The target is immunity protein 51 of a polymorphic toxin system.

Target sequence: MSQDSSSARSRAVRVDDTGVRRQLADGSEESVTWSDLSAVVIRVIPEGPWDEDVFFMLAGSDGAGTAVPSGDPAADALLERLQMLPGFDHDKFVEAMTTDADEAYVVWKASDRTS

Starting nanobody, numbered sequentially along its chain: AVQLQASGGGFVQPGGSLRLSCAASGFTVSDYAMGWFRQAPGKEREFVSAINGFVDITYYADSVKGRFTISRDNSKNTVYLQMNSLRAEDTATYYCARNKRYGFSFNRYDLSSWVWGQGTQVTVSS

Modelled complex:
């Protein structure tokens, strides 16, 4: 049984030991490695143009980065990795996931992991 | 219609300061990555600074780090570039740009991925 009728969105996000990659509808790719990751932001956009209201935005250097909708099949694996980052702000994460405000919540910065 | 109107250029002595403004219409500046680029005569347009869509994470070319600051005022739909400690090599036409892609990310060296405003001249001379 082989079936590959999934949309580009359903196979767009991959999370592994090197980082996060997202393939976009136009065939291009957004990516960030864990070593290049500089910030993690939970963006809440109620009534936006997407099916999801909440996105995990991963910023790297030089404009690299991507956004993962909270309902994406990769979201659980992503959150598992993010919550292990030194300095991850669990309280802000809970606030972001329970709010309906149109806001952005910075839950991690690379500067928070230095001594 | 999408419009990006850069202003604030002029003549300044080395060590001086200028603030560039980019007033946008036809789109919401917070929804896109916004950037500043510059082009000196006879050179390719080069990246100066950018700010992500949706969040205020900022990026700078090495040549301007510590001297230039990009910012965004969503209530005025305007992006700024504060330029301090100006040097002769900062002389260029400065362009405000919006990334063509709606949302967060950008590619700083893919010039075809940006929508350009008119330039404003910055001249740094003794």
């Amino acid at each position: 049984m082989s079936q590959d009728s999934s949309s580009a969105r359903s196979r767009a996000v991959r999370v592994d030991d090197t980082g996060v990659r997202r393939q976009l509808a136009d065939g291009s790719e957004e990516s960030v490695t864990w070593s290049d990751l500089s910030a993690v932001v939970i963006r809440v956009i109620p009534e936006g143009p997407w099916d999801e209201d909440v996105f995990f935005m991963l910023a790297g250097s030089d404009g690299a980065g991507t956004a993962v909708p909270s309902g994406d099949p990769a979201a659980d694996a992503l959150l598992e990795r993010l919550q292990m980052l030194p300095g991850f702000d669990h309280d802000k994460f809970v606030e972001a996931m329970t709010t309906d405000a149109d806001e952005a919540y910075v839950v991690w910065k690379a500067s928070d992991r230095t001594s | 219609a999408v419009q990006l109107q850069a202003s604030g250029g002029g003549f300044v002595q080395p060590g001086g300061s200028l603030r560039l403004s980019c007033a946008a219409s036809g789109f919401t500046v917070s929804d896109y990555a916004m950037g500043w680029f510059r082009q000196a005569p006879g050179k390719e347009r080069e990246f100066v600074s950018a700010i992500n869509g949706f969040v205020d994470i900022t990026y700078y070319a090495d040549s301007v780090k510590g001297r230039f600051t990009i910012s965004r005022d969503n209530s005025k739909n305007t992006v700024y570039l504060q330029m301090n400690s100006l040097r002769a090599e900062d002389t260029a036409t400065y362009y405000c740009a919006r990334n063509k892609r709606y949302g967060f990310s950008f590619n700083r060296y893919d010039l075809s991925s940006w929508v350009w405003g008119q330039g404003t001249q910055v001249t740094v001379s003794s």

All structures and binding outcomes described here are computational predictions, and none has been measured experimentally.

## Mutant 1: Ser105Asp

The binder change Ser105Asp, in CDR3, is predicted to destabilize the complex severely relative to the starting design. Ser105 hydrogen-bonds to target Glu30, whereas aspartate finds no lasting partner and the binder shifts. Replacing a hydroxyl donor with a carboxylate probably turns an attraction to Glu30 into repulsion.

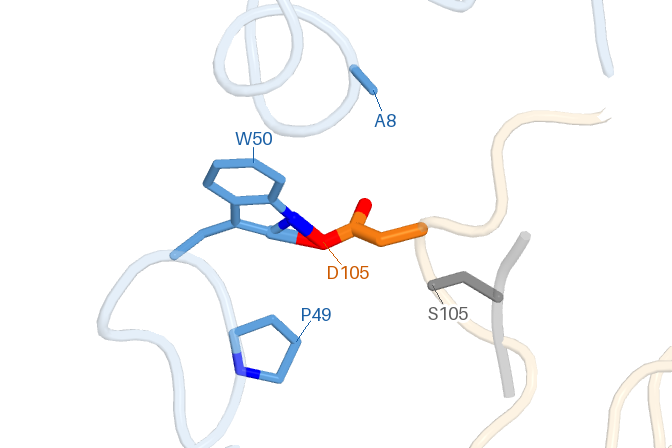
Ser105Asp with the old binder overlaid on the new pose, showing the old side chain in gray, the new one in orange, and target Ala8, Pro49 and Trp50 in blue. Only one of the repeated predictions is pictured each time, with dashes for its possible hydrogen bonds; a bond that most other predictions lack is treated as absent in the text.

## Mutant 2: Phe104Lys

Phe104Lys, also in CDR3, scores far below the starting design, which remains the running best. The phenylalanine lies against target Met57, Leu58, Ala59, Gly65 and Thr66. With lysine the binder cannot be placed reliably, plausibly because this largely nonpolar surface offers nothing to compensate a buried charge.

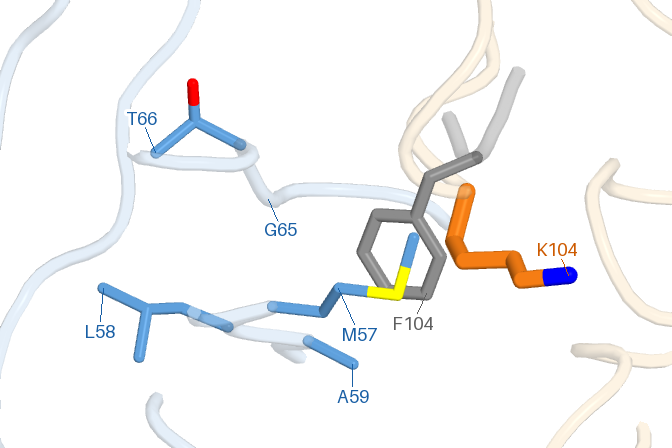
Phe104Lys with target Met57, Leu58, Ala59, Gly65 and Thr66.

## Mutant 3: Arg108Asp

With the CDR3 change Arg108Asp, predicted binding is reduced. Arg108 rests against target Asp62 and forms a salt bridge with it, while aspartate makes no persistent contact. The binder moves and gains other interactions, including a salt bridge from its Asp31 to target Arg43, but these apparently do not make up for the lost charge pair.

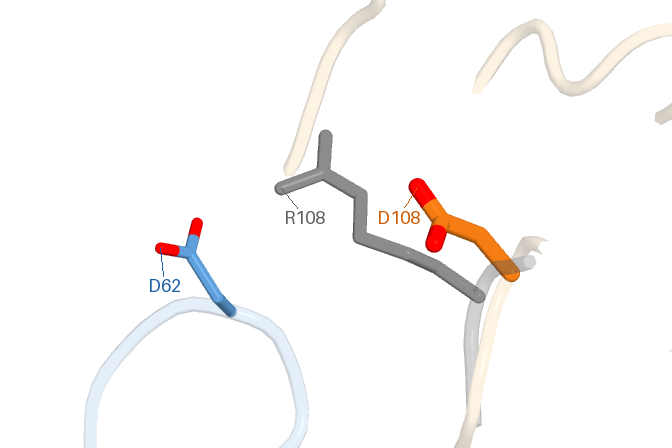
Arg108Asp with target Asp62.

## Mutant 4: Phe106Gln

Phe106Gln underperforms the running best in silico. The CDR3 phenylalanine covers the target loop at Asp62 and Gly63. In a shifted pose, glutamine touches target Glu30, Gly63 and Ala64, hydrogen-bonds to the backbone of Ser31 and Gly65, and pairs its own backbone with that of Gly63. These polar bonds, which carry a desolvation cost, seem to be worth less than the ring's packing.

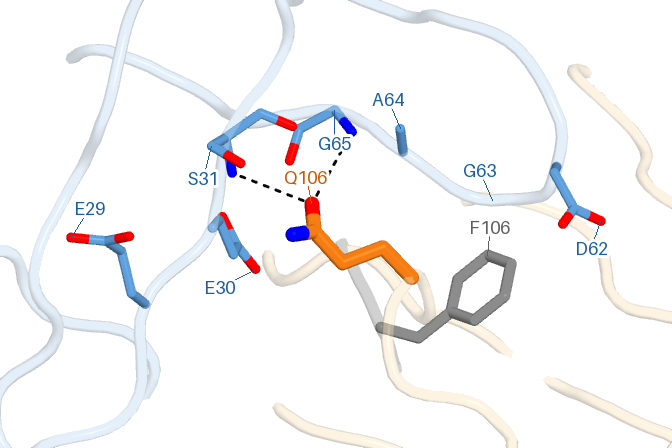
Phe106Gln with the old binder overlaid on the new pose, showing target Glu30, Ser31 and Asp62 through Gly65.

## Mutant 5: Phe54Gly

In CDR2, Phe54Gly is predicted to destabilize the complex. The ring contacts target Arg43, Ile45, Trp50 and Met57, whereas glycine offers only a backbone hydrogen bond to Arg43. Binder Tyr59 also loses touch with target Asp62. The likely cost is the removal of a large hydrophobic side chain from a surface that suits it.

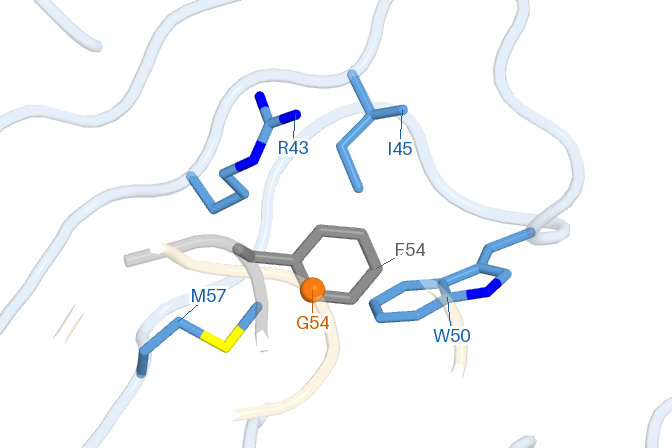
Phe54Gly with target Arg43, Ile45, Trp50 and Met57.

## Mutant 6: Phe54Arg

Phe54Arg scores far below the running best. No dependable binding arrangement emerges, so the explanation rests on the phenylalanine's surroundings. Arginine would bring a positive charge next to target Arg43 and the nonpolar Ile45, Trp50 and Met57. Together with the glycine result, this suggests that the position needs hydrophobic character as well as bulk.

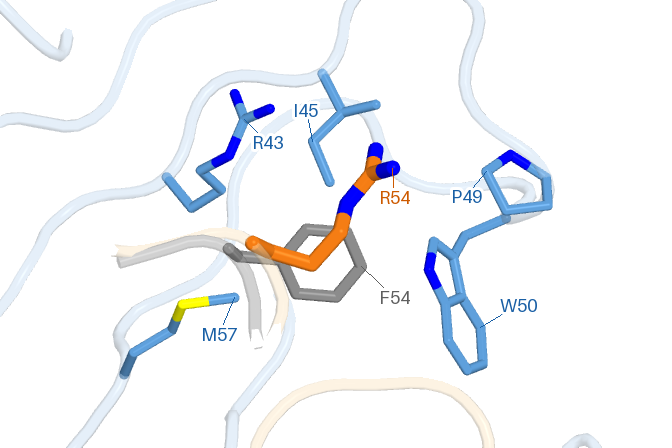
Phe54Arg with target Arg43, Ile45, Pro49, Trp50 and Met57.

## Mutant 7: Phe104Asn

Phe104Asn leaves predicted binding essentially unchanged and is not carried forward. Of the ring's partners, asparagine retains only target Ala59. The binder settles differently, however: its Asp31 pairs with target Arg43, its Phe54 reaches target Val41, and its Val55 moves from there to target Ala39. These adjustments may offset the lost packing, and the contrast with lysine suggests that a small neutral residue is easier to accommodate here than a long charged one.

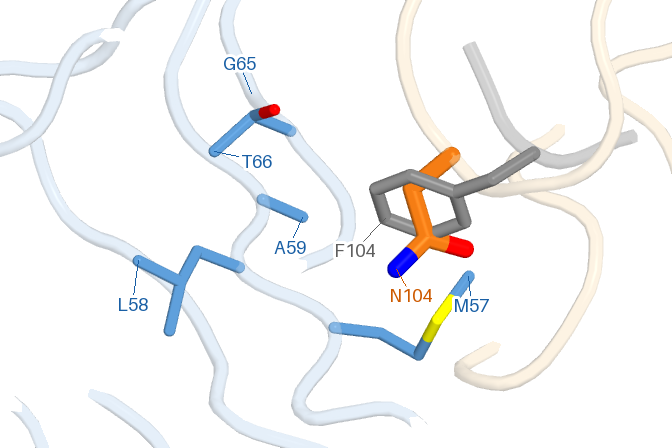
Phe104Asn with target Met57, Leu58, Ala59, Gly65 and Thr66.

## Mutant 8: Arg101Ile

The CDR3 change Arg101Ile sharply reduces predicted binding. Arg101 forms salt bridges with target Asp26 and Glu30 and a hydrogen bond with target Ser28. With isoleucine, the binder's position becomes uncertain. A branched aliphatic side chain can supply none of those interactions and probably fits this polar patch poorly.

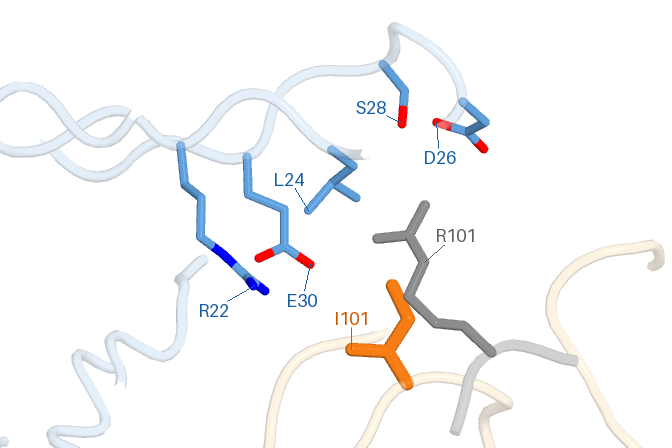
Arg101Ile with target Arg22, Leu24, Asp26, Ser28 and Glu30.

## Mutant 9: Tyr59Val

Tyr59Val, in CDR2, scores above the starting design and becomes the running best. Tyrosine spans target Ser61, Asp62 and Gly63, while valine touches only Asp62. As the pose adjusts, binder Asp31 gains a salt bridge to target Arg43, binder Ile57 meets target Ser38, and binder Val55 trades target Val41 for Ala39. Packing is lost between binder Phe54 and target Met57, and between binder Arg108 and target Asp62, although that salt bridge survives. The benefit may come from the smaller side chain letting the whole binder seat differently.

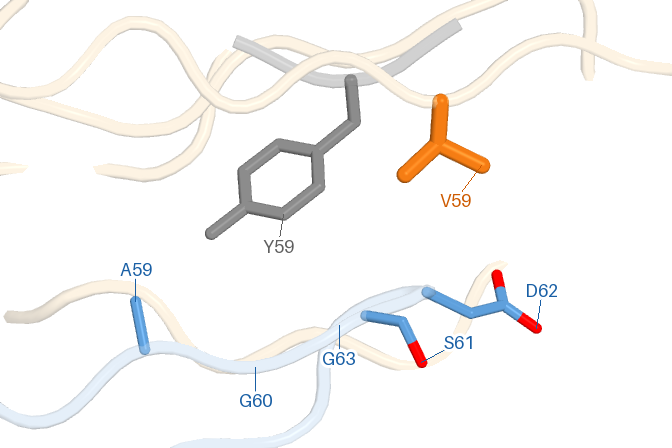
Tyr59Val with target Ala59 through Gly63.

## Mutant 10: Val55Leu

Added to the Tyr59Val design, Val55Leu scores about the same and is not kept. This CDR2 valine contacts target Ala39, Val106 and Lys109, and leucine exchanges Lys109 for Val41. The strand surface here appears to accept either aliphatic side chain.

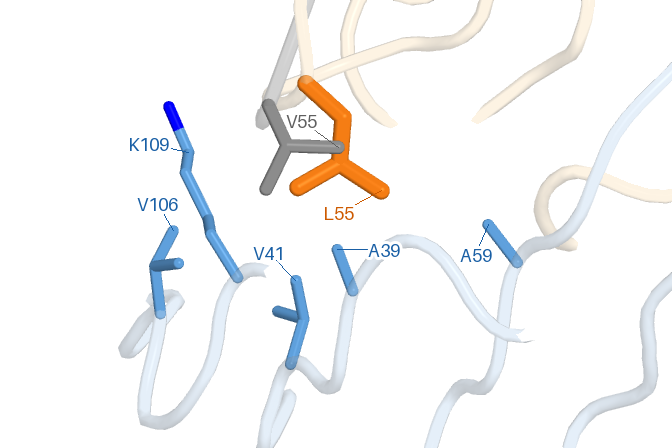
Val55Leu with target Ala39, Val41, Ala59, Val106 and Lys109.

## Mutant 11: Arg101Leu

Arg101Leu underperforms in silico. In the running best, arginine lies against target Leu24, hydrogen-bonds to Ser28 and pairs with Glu30. Leucine only grazes Leu24 and Glu30, while binder Ile57 and Tyr102 lose contact with target Ala59 and Trp50, respectively. Like isoleucine, it seems to give up polar interactions without providing good packing in return.

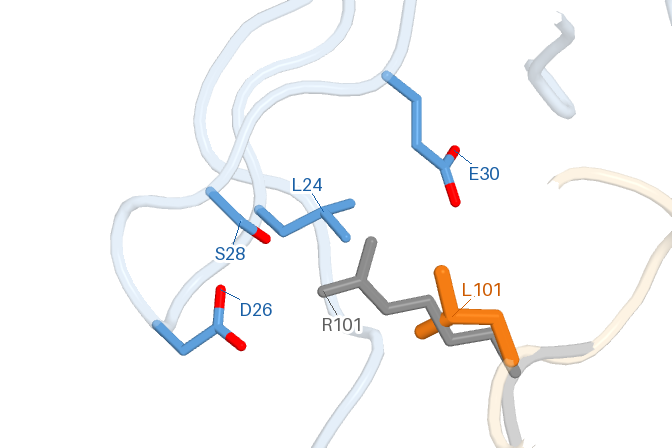
Arg101Leu with target Leu24, Asp26, Ser28 and Glu30.

## Mutant 12: Arg108Thr

Arg108Thr is predicted to destabilize the complex greatly. The salt bridge to target Asp62 disappears, threonine makes no consistent contact, and binder Ile57 separates from target Ala59. Since both neutral and acidic replacements do harm, losing the long, positively charged side chain is probably costly even without added repulsion.

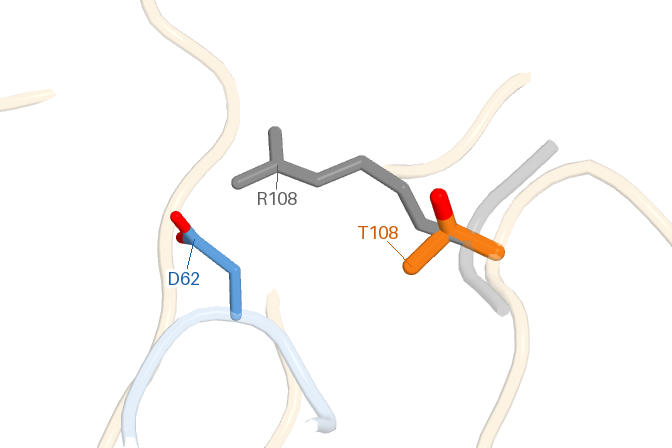
Arg108Thr with target Asp62.

## Mutant 13: Tyr102Phe

With Tyr102Phe in CDR3, predicted binding is improved, and the change joins Tyr59Val in the running best. Both rings contact target Ile45, Phe55 and Met57. Phenylalanine gives up target Trp50, reaches Ala67 and hydrogen-bonds through its backbone to Ser7. Removing the hydroxyl plausibly lets the ring sit more comfortably among these hydrophobic residues.

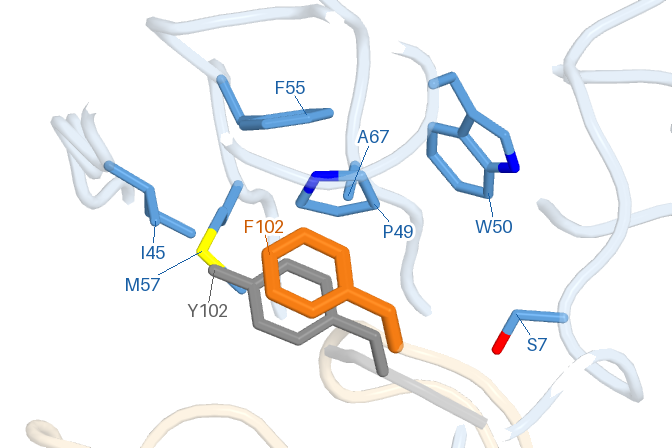
Tyr102Phe with target Ser7, Ile45, Trp50, Phe55, Met57 and Ala67.

## Mutant 14: Arg101Phe

Arg101Phe scores roughly level with the running best and is not adopted. Arginine's interactions with target Ser28 and Glu30 give way to ring packing against Leu24 and Asp26, and binder Ile57 loses target Ser38 and Ala59. A positive charge therefore appears dispensable here, perhaps because a flat ring can compensate in a way that isoleucine and leucine cannot.

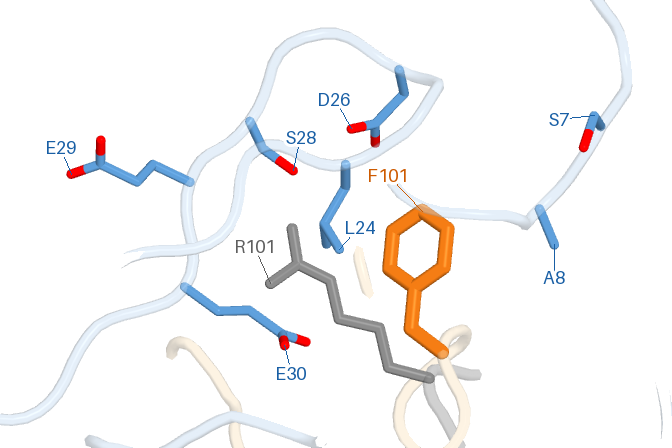
Arg101Phe with target Ser7, Ala8, Leu24, Asp26, Ser28 and Glu30.

## Mutant 15: Arg101His

Arg101His is predicted to stabilize the complex and is carried forward with Tyr59Val and Tyr102Phe. Histidine forgoes the salt bridge to target Glu30 but keeps a hydrogen bond to Ser28, adds others to Asp26 and the backbone of Ala8, and nestles against Ser7, Ala8 and Leu24. Binder Ile57 loses target Ser38. The imidazole seems to combine the flat shape of phenylalanine with the hydrogen-bonding ability of arginine.

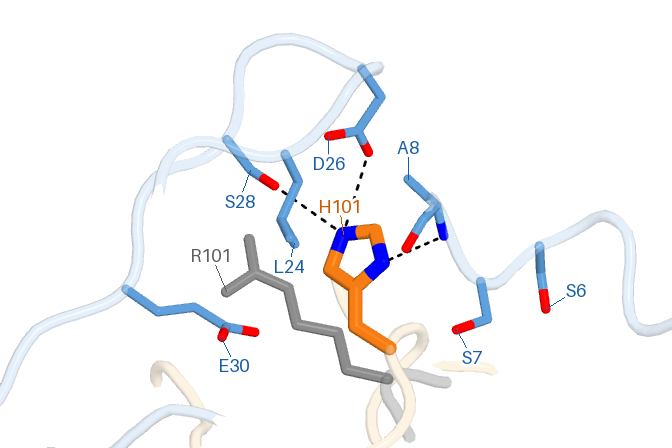
Arg101His with target Ser7, Ala8, Leu24, Asp26, Ser28 and Glu30.

## Mutant 16: Arg98His

At the base of CDR3, Arg98His scores below the running best. Arg98 engages the target's N-terminal segment through a salt bridge to Asp4 and a hydrogen bond to Ser6. Histidine holds neither, and binder Lys100 also parts from target Ser6. The shorter, mostly neutral side chain probably lacks the necessary reach and charge.

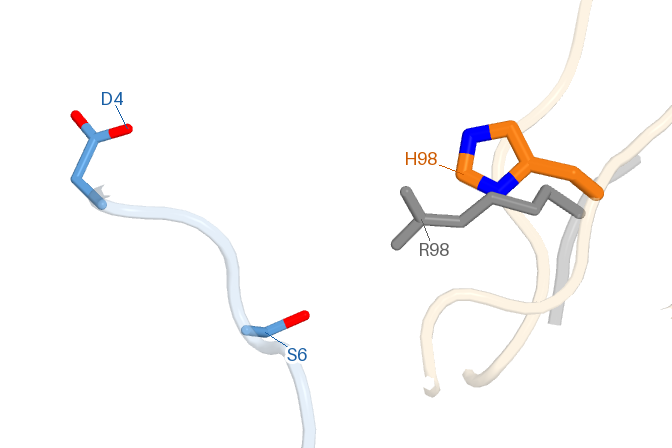
Arg98His with target Asp4 and Ser6.

## Mutant 17: Phe106Gly

Phe106Gly underperforms in silico by a wide margin. The backbone hydrogen bond with target Gly63 persists, but packing against Asp62 and Gly63 vanishes. Binder Lys100 and Ser105 also lose target Ser6 and Gly65, respectively. As with glutamine, the missing ring is the likely cause, and glycine's flexibility may further loosen CDR3.

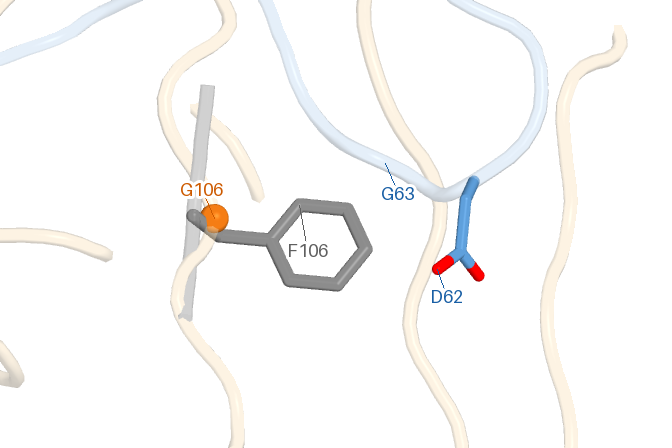
Phe106Gly with target Asp62 and Gly63.

## The final design and the target's preferences

The best design overall carries Tyr59Val, Arg101His and Tyr102Phe. It scores far above the starting nanobody, and its interface is predicted with confidence.

Final sequence: AVQLQASGGGFVQPGGSLRLSCAASGFTVSDYAMGWFRQAPGKEREFVSAINGFVDITVYADSVKGRFTISRDNSKNTVYLQMNSLRAEDTATYYCARNKHFGFSFNRYDLSSWVWGQGTQVTVSS

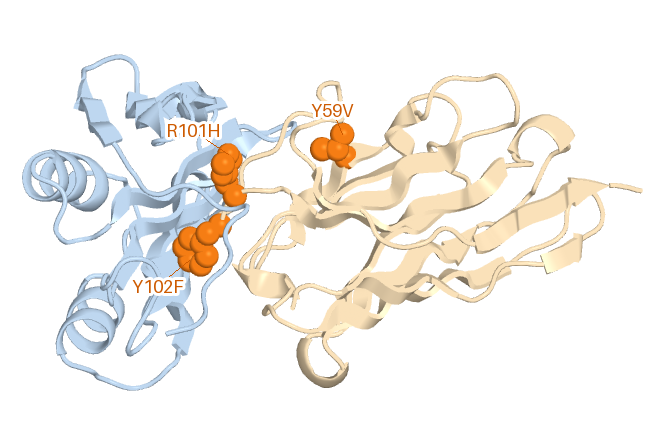
The final complex, with the target in pale blue, the binder in pale orange, and the side chains changed by Tyr59Val, Arg101His and Tyr102Phe as orange spheres.

The predictions favor a binder that covers the target's hydrophobic strands with nonpolar side chains from CDR2 and CDR3. Binder Phe102 lies against target Ile45, Phe55, Met57 and Ala67, where it is preferred to tyrosine, and binder Phe54 meets target Val41, Arg43 and Ala104. Binder Phe106 provides a further important ring over the target loop at Asp62 and Gly63, beside which valine suits binder position 59 better than tyrosine. Binder positions 55 and 104 allow more latitude, accepting leucine and asparagine, respectively.

Around this core, the predictions favor polar side chains matched to the target's acidic residues. Binder Arg98 and Arg108 pair with target Asp4 and Asp62, and binder Ser105 hydrogen-bonds to target Glu30. Binder position 101 does best with histidine, a flat, hydrogen-bonding ring facing target Ala8, Asp26 and Ser28. Binder Asp31 adds a salt bridge to target Arg43, though no mutant isolates its contribution.

For predicted binding, the binder changes to avoid are a positive charge at 54 or 104, an acid at 105 or 108, a branched aliphatic residue at 101, loss of arginine at 98 or 108, and loss of the ring at 54 or 106.